The target is a peptidase S9 prolyl oligopeptidase catalytic domain-containing protein from Asticcacaulis sp. AC460.

Target sequence: MLQPQYRGSAGFGDAFQRAGDKHLDLMNTDLEDGVRSLAAQGTIDPKKVCVVGWSWGGYLAQAALAFTPDTYVCGVSGAGVSDLFQSLKDDNDFWWGGYGIEYWRGVIGRTGSDSDTIRATSPIEHVENFEDPLLLIHGEYDRTVSVRHSERMYEKMKKAGKDVAYIPIKFMHHGPNDKTERLQVFNAVDDFVAKAFAKVDAEKEAN

Starting minibinder: GEEELKEKLREWAKELFGDVEVELRPTPPELADKFAPEGYFQLPLISPNVPAIGFVKFEGKAYLAILRKL

Predicted complex (target, then binder):
Amino acid sequence: MLQPQYRGSAGFGDAFQRAGDKHLDLMNTDLEDGVRSLAAQGTIDPKKVCVVGWSWGGYLAQAALAFTPDTYVCGVSGAGVSDLFQSLKDDNDFWWGGYGIEYWRGVIGRTGSDSDTIRATSPIEHVENFEDPLLLIHGEYDRTVSVRHSERMYEKMKKAGKDVAYIPIKFMHHGPNDKTERLQVFNAVDDFVAKAFAKVDAEKEAN
Amino acid sequence: GEEELKEKLREWAKELFGDVEVELRPTPPELADKFAPEGYFQLPLISPNVPAIGFVKFEGKAYLAILRKL
Repeated sequence: MLQPQYRGSAGFGDAFQRAGDKHLDLMNTDLEDGVRSLAAQGTIDPKKVCVVGWSWGGYLAQAALAFTPDTYVCGVSGAGVSDLFQSLKDDNDFWWGGYGIEYWRGVIGRTGSDSDTIRATSPIEHVENFEDPLLLIHGEYDRTVSVRHSERMYEKMKKAGKDVAYIPIKFMHHGPNDKTERLQVFNAVDDFVAKAFAKVDAEKEAN
Repeated sequence: GEEELKEKLREWAKELFGDVEVELRPTPPELADKFAPEGYFQLPLISPNVPAIGFVKFEGKAYLAILRKL
């Protein structure tokens, strides 16, 4: 497995664990810079890039579409955070991979003193900025990031007339845990991305 | 080492994306930690013929992995 052994590298990482403290816009800028670098090297087609993230990566995918709408042609948020105020209020048995509220206050900010920053960096507060399709995927039994994040994001995007799709997955928790769920998620993502790329191709041919 | 990681990524990818070529680029660990704090493959950019780009840590080293369809 490629994932579990990477969590133990934090011994020197206090400064890096605090990278992005109240500077969530810098993470989006770093992502955009990475896209530009890859495109300049010929690794990717800069006119056909989708951002696809899970959990905190789902927040980043939504933020990428909201705050850098010209960089991507679609985004997918799996089990993602849409409302950073709600994340700070959510109390669950296992606060994000064993991190406590104090860690997330360092990343996000504190309700009250940092409310302007939290509002400015919460994708749900900026649905009017979305210009590209968003797919939201969320397990209905998710106890780590409440499904309400994606439900409320979907409703607000729909009311704003934005291109949004939502796939709630019954009985799924914070992520796919068996082959059926993994295939369901990957197929949904592949189909969505393929449609976005085909739309770009159709628009180029019409010009 | 790197060849073992490439083989693991090809195997991981085969079920979903088919055969892929894997490129690994050494990267500062702090960049991987920023975008993959949960140890997941969490910078998943997708472009034509590139079904996955992301950070991976393996045997104490961090990489940006770029997967291309064959």

All structures and binding effects here are predicted by computer, not measured at the bench.

## Positions 34 and 39

What happens when the binder's Lys34 changes to Leu and Gly39 to Tyr? The pair underperforms the starting design in silico. Leucine still rests against the target's Met27 but cannot keep lysine's salt bridge to Asp30, a plausible cost. Tyr39 only grazes the target, and the binder shifts.

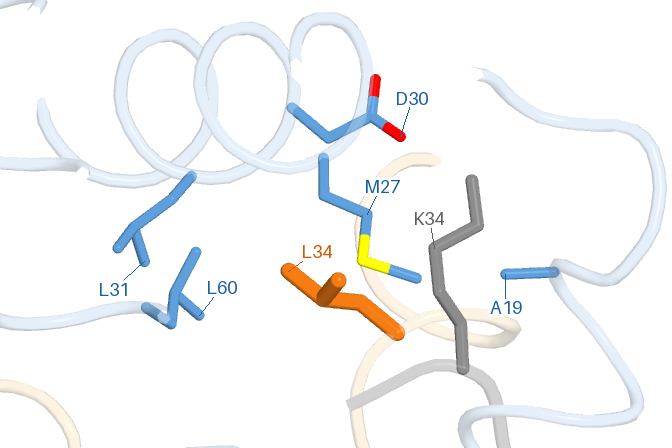
Lys34 to Leu near the target's Met27 and Asp30, with the old side chain gray, the new one orange and target residues blue. Only one of the repeated predictions is pictured each time, with dashes for its possible hydrogen bonds; a bond that most other predictions lack is treated as absent in the text.

## Position 34

What about Lys34 to Phe alone? It underperforms badly in silico, with no reliable placement on the target. The ring is bulky and uncharged, which probably suits the target's acidic Asp30 poorly.

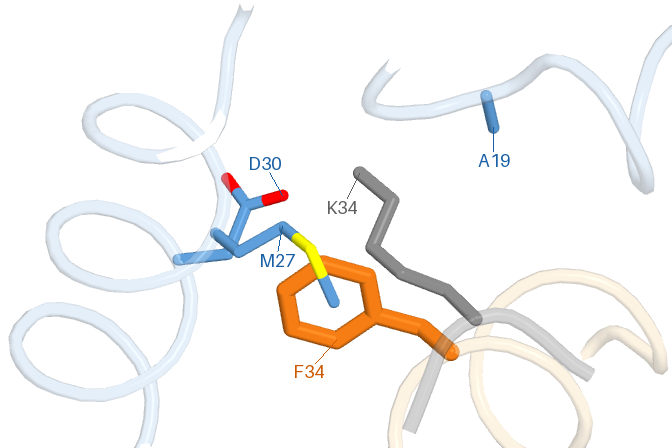
Lys34 to Phe, overlaid on the earlier pose, near the target's Met27 and Asp30.

## Position 30

How does Glu30 to Arg fare in the same binder helix? In silico it underperforms by a wide margin. Glutamate lies against the target's Phe16, whereas the arginine variant has no trustworthy pose. That one contact does not explain the loss.

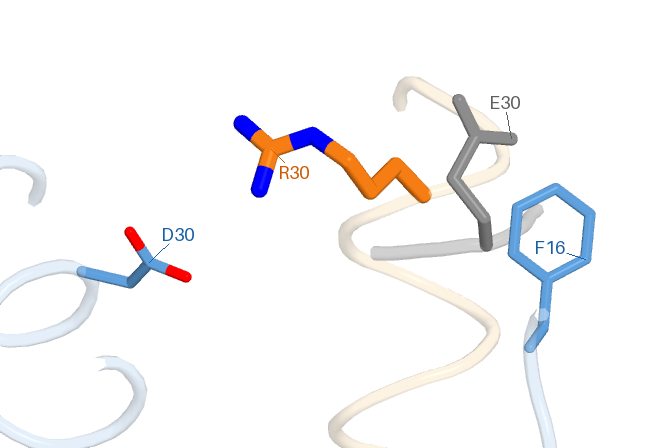
Glu30 to Arg, overlaid on the earlier pose, near the target's Phe16 and Asp30.

## Position 43

What does Leu43 to Ala do in the binder's second strand? It outperforms the starting design in silico and becomes the current lead. Alanine gives up packing against the target's Leu31, but the binder moves and its Trp12 reaches the target's Pro4. The gain may come from this repositioning.

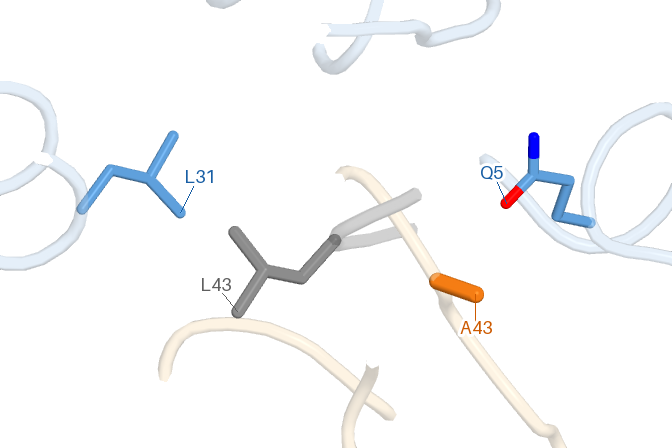
Leu43 to Ala beside the target's Gln5 and Leu31.

## Positions 44, 48 and 64

What follows from Pro44 to Ala, Pro48 to Ile and Leu64 to Phe? The trio heavily underperforms the current lead in silico, and its pose is uncertain. Beforehand, Pro44 pairs backbones with the target's Val52, Pro48 sits against its Lys48 and Phe197, and Leu64 is peripheral. Blame cannot be assigned from this step.

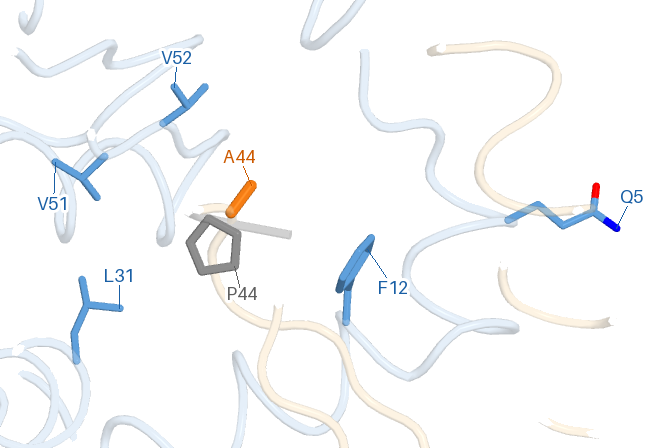
Pro44 to Ala near the target's Phe12, Leu31 and Val52.

## Positions 40 and 47

How do Tyr40 to Asp and Ser47 to Asn compare? They underperform severely in silico, leaving no dependable pose. In the current lead, Tyr40 packs and hydrogen-bonds with the target's Gln3, while Ser47 bonds to the target backbone at Asp45 and Lys48. Losing the ring or enlarging the serine could each disrupt these loop contacts.

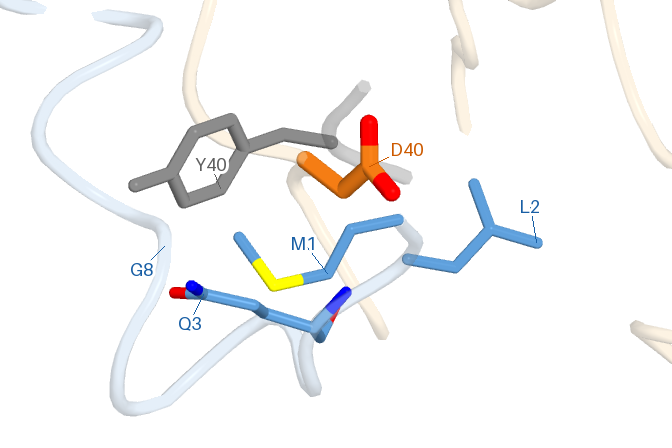
Tyr40 to Asp, overlaid on the earlier pose, near the target's Leu2 and Gln3.

## Positions 35 and 50

And Phe35 to Glu with Val50 to Phe? This variant greatly underperforms in silico and cannot be placed with confidence. Phe35 lies among the target's Phe12, Met27, Asp30 and Leu31, a mostly oily, partly acidic patch that would probably resist glutamate. Val50 makes little contact, though its change may also contribute.

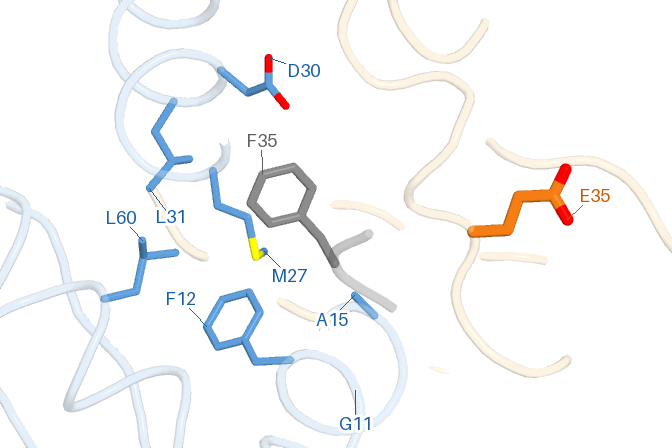
Phe35 to Glu, overlaid on the earlier pose, among the target's Phe12, Met27, Asp30 and Leu31.

## Positions 34, 44 and 55

What comes of Lys34 to Arg, Pro44 to Met and Phe55 to Tyr? Together they outperform the current lead in silico and replace it. Arginine keeps the salt bridge to the target's Asp30. Methionine keeps the backbone pairing with the target's Val52 and now packs against it, while position 55 stays off the interface.

The binder shifts, gaining a backbone bond from Gln42 to the target's Trp54 and packing from Leu45 to the target's Val49 and Val51. Replacing proline frees a backbone NH and may improve strand pairing, but no change is tested alone.

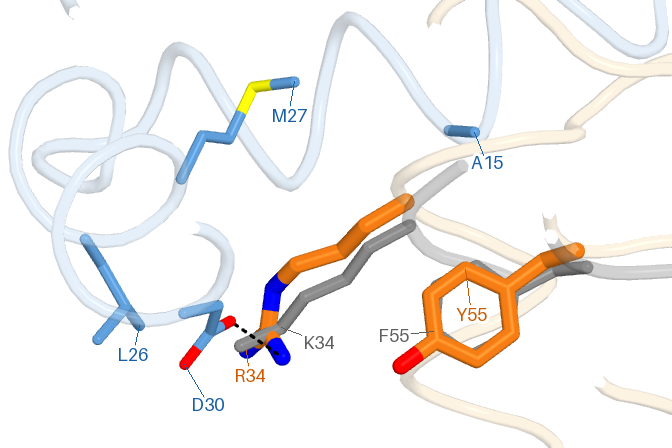
Lys34 to Arg and Phe55 to Tyr, with the target's Met27 and Asp30.

## Positions 42 and 43

What if Gln42 changes to Glu and Ala43 back to Leu? The result outperforms in silico and is the new current lead. Glu42 retains the backbone bond to the target's Trp54. Where alanine made only glancing contact, leucine nestles among the target's Leu31, Val51, Gly57, Leu60 and Ala61. Since removing leucine helped earlier, its value may depend on the pose, and Glu42 may share the credit.

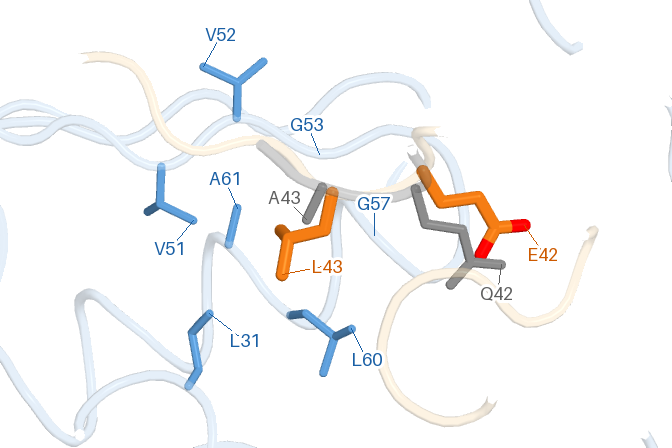
Gln42 to Glu and Ala43 to Leu near the target's Leu31, Val51, Gly57, Leu60 and Ala61.

## Positions 16 and 31

What is the effect of Leu16 to Gln and Leu31 to Ile in the binder? The variant ties in silico, so the current lead stays. Glutamine still lies against the target's Phe186, and the binder's position 31 has little contact either way.

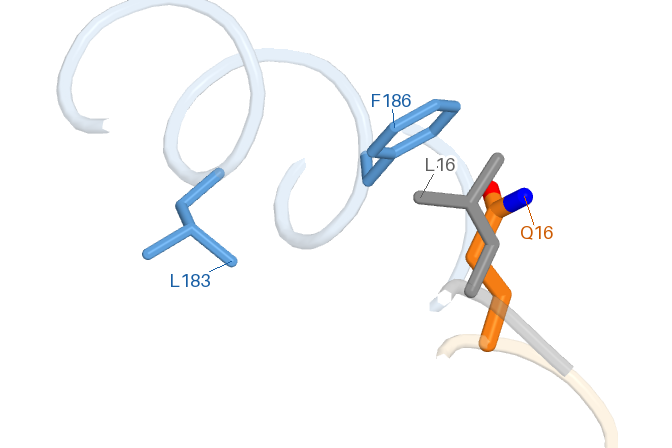
Leu16 to Gln beside the target's Leu183 and Phe186.

## Positions 33, 35 and 42

How do Asp33 to Lys, Phe35 to Val and Glu42 to Asp fare? The set underperforms in silico. Valine loses phenylalanine's packing with the target's Met27, Asp30, Leu31 and Leu60, and the binder's Arg34 loses its salt bridge as the pose moves. The missing ring is the likeliest cause, since Asp42 keeps its backbone bond and Asp33 was marginal.

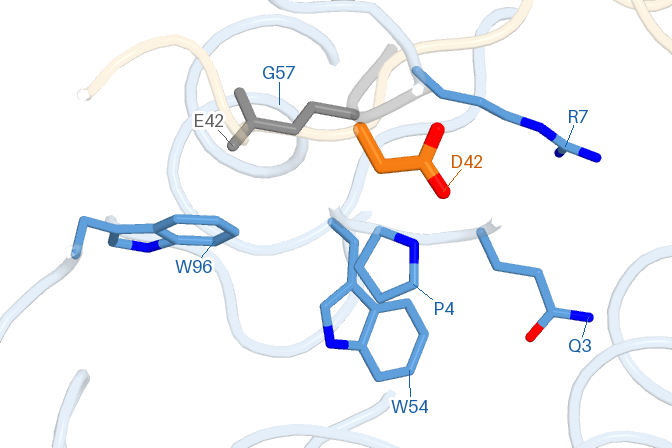
Glu42 to Asp near the target's Arg7, Trp54 and Gly57.

## Position 56

What does Val56 to Tyr bring? In silico it roughly matches the current lead, which is kept. Neither side chain steadily touches the target, and new packing of the binder's Glu42 against the target's Trp56 and Gly57 yields no clear benefit.

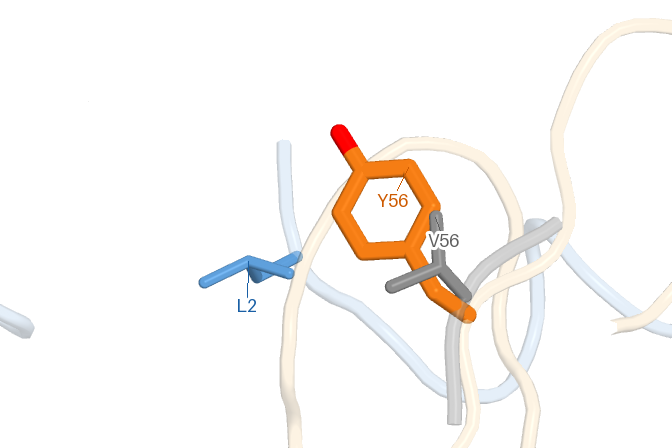
Val56 to Tyr near the target's Leu2.

## Position 18

And Gly18 to Lys? It performs about equally in silico and is not retained. This binder loop position has no lasting target contact before or after.

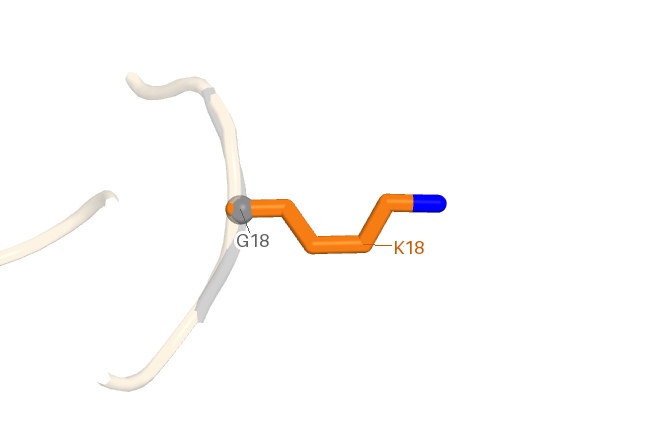
Gly18 to Lys, with no target residue close enough to draw.

## Position 38

What happens with Glu38 to Lys? The in silico result is essentially unchanged, as is the current lead. The salt bridge to the target's Arg7 disappears and the binder shifts, suggesting that this charge pair is dispensable.

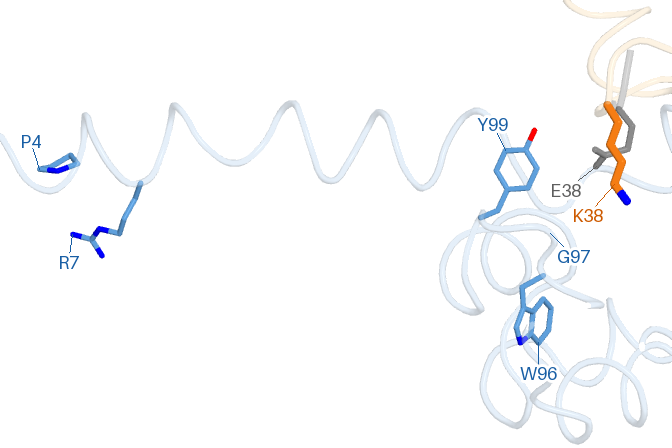
Glu38 to Lys near the target's Arg7 and Trp96.

## Position 48

How does Pro48 to Ile do alone? It underperforms in silico. Proline fits against the target's Lys48 and Phe197, which isoleucine merely brushes. The compact, rigid ring probably holds this binder loop in a better shape.

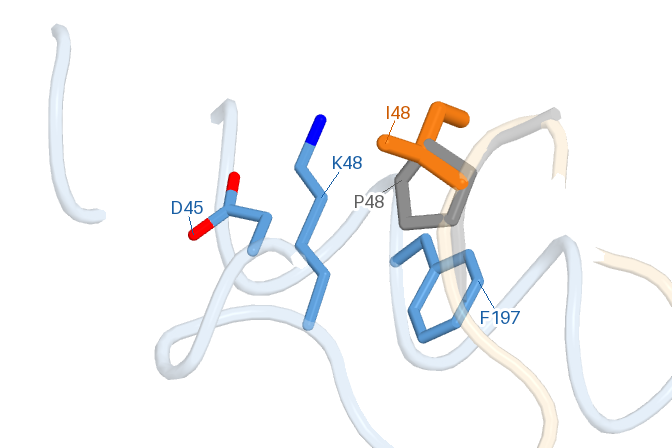
Pro48 to Ile beside the target's Asp45, Lys48 and Phe197.

## Positions 25 and 38

What about Arg25 to His with Glu38 to Gln? They come out level in silico and are not carried forward. Histidine loses arginine's hydrogen bonds to the target's Gln41 and Thr43, and glutamine drops the salt bridge to its Arg7. Neither polar link appears essential.

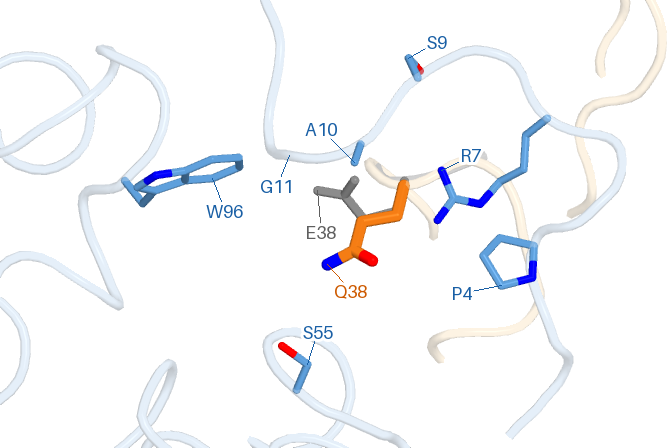
Glu38 to Gln near the target's Arg7 and Ser55.

## Positions 16, 40 and 51

What results from Leu16 to Asn, Tyr40 to Gly and Pro51 to Trp? In silico the combination underperforms. Asn16 still meets the target's Phe186 and Trp51 hardly reaches the target, but Gly40 loses tyrosine's packing against the target's Gln3. That loss is a reasonable suspect, though it is not isolated.

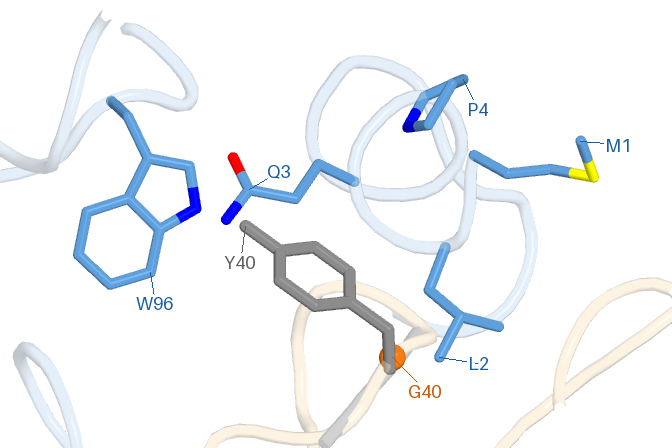
Tyr40 to Gly near the target's Leu2 and Gln3.

## Position 38 again

Where does Glu38 to Thr land? It is on a par with the current lead in silico and is not adopted. The bridge to the target's Arg7 goes again, while the binder's Pro37 gains packing against the target's Phe16 and Trp56.

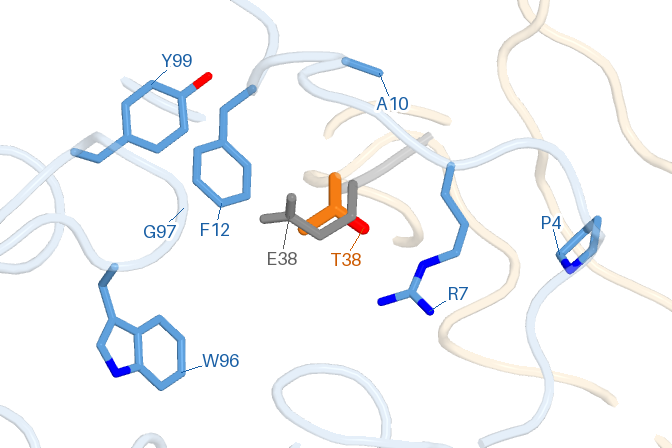
Glu38 to Thr near the target's Arg7 and Phe12.

## The resulting design

The best design comes from the step that changes Gln42 to Glu and restores Leu43, and it also carries Arg34, Met44 and Tyr55. It far outperforms the start in silico, with a confidently predicted interface.

Final sequence: GEEELKEKLREWAKELFGDVEVELRPTPPELADRFAPEGYFELMLISPNVPAIGYVKFEGKAYLAILRKL

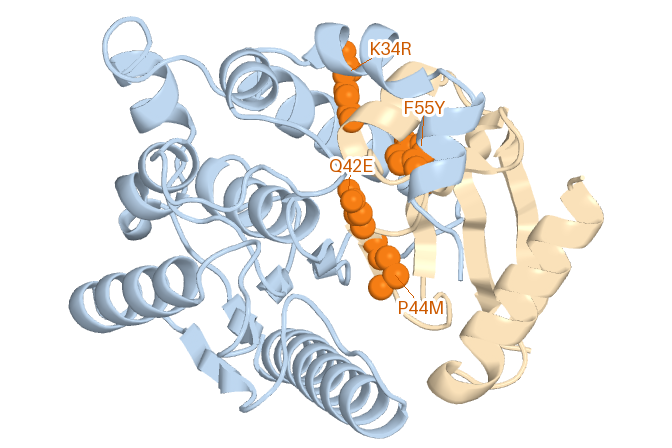
The final complex, with the target pale blue, the binder pale orange and side chains that differ from the start as orange spheres.

## What this target wants

The predictions favor a binder whose residues 42 to 46 pair backbones with the target's strand at Cys50, Val52 and Trp54. Hydrophobic side chains line this stretch: Met44, Leu45, Ile46 and, in the final pose, Leu43. The loop that follows does best with a rigid Pro48 against the target's Phe197, and retains a small, hydrogen-bonding Ser47.

In the binder's second helix, the predictions favor a positive residue at 34 facing the target's Asp30, with a phenylalanine at 35 against the target's Met27, Leu31 and Leu60. They argue against Phe at binder position 34, Arg at 30 and Ile at 48. Less directly, they discourage removing the rings at 35 and 40. Binder positions 18, 38 and 56 tolerate the changes tried, without a predicted gain.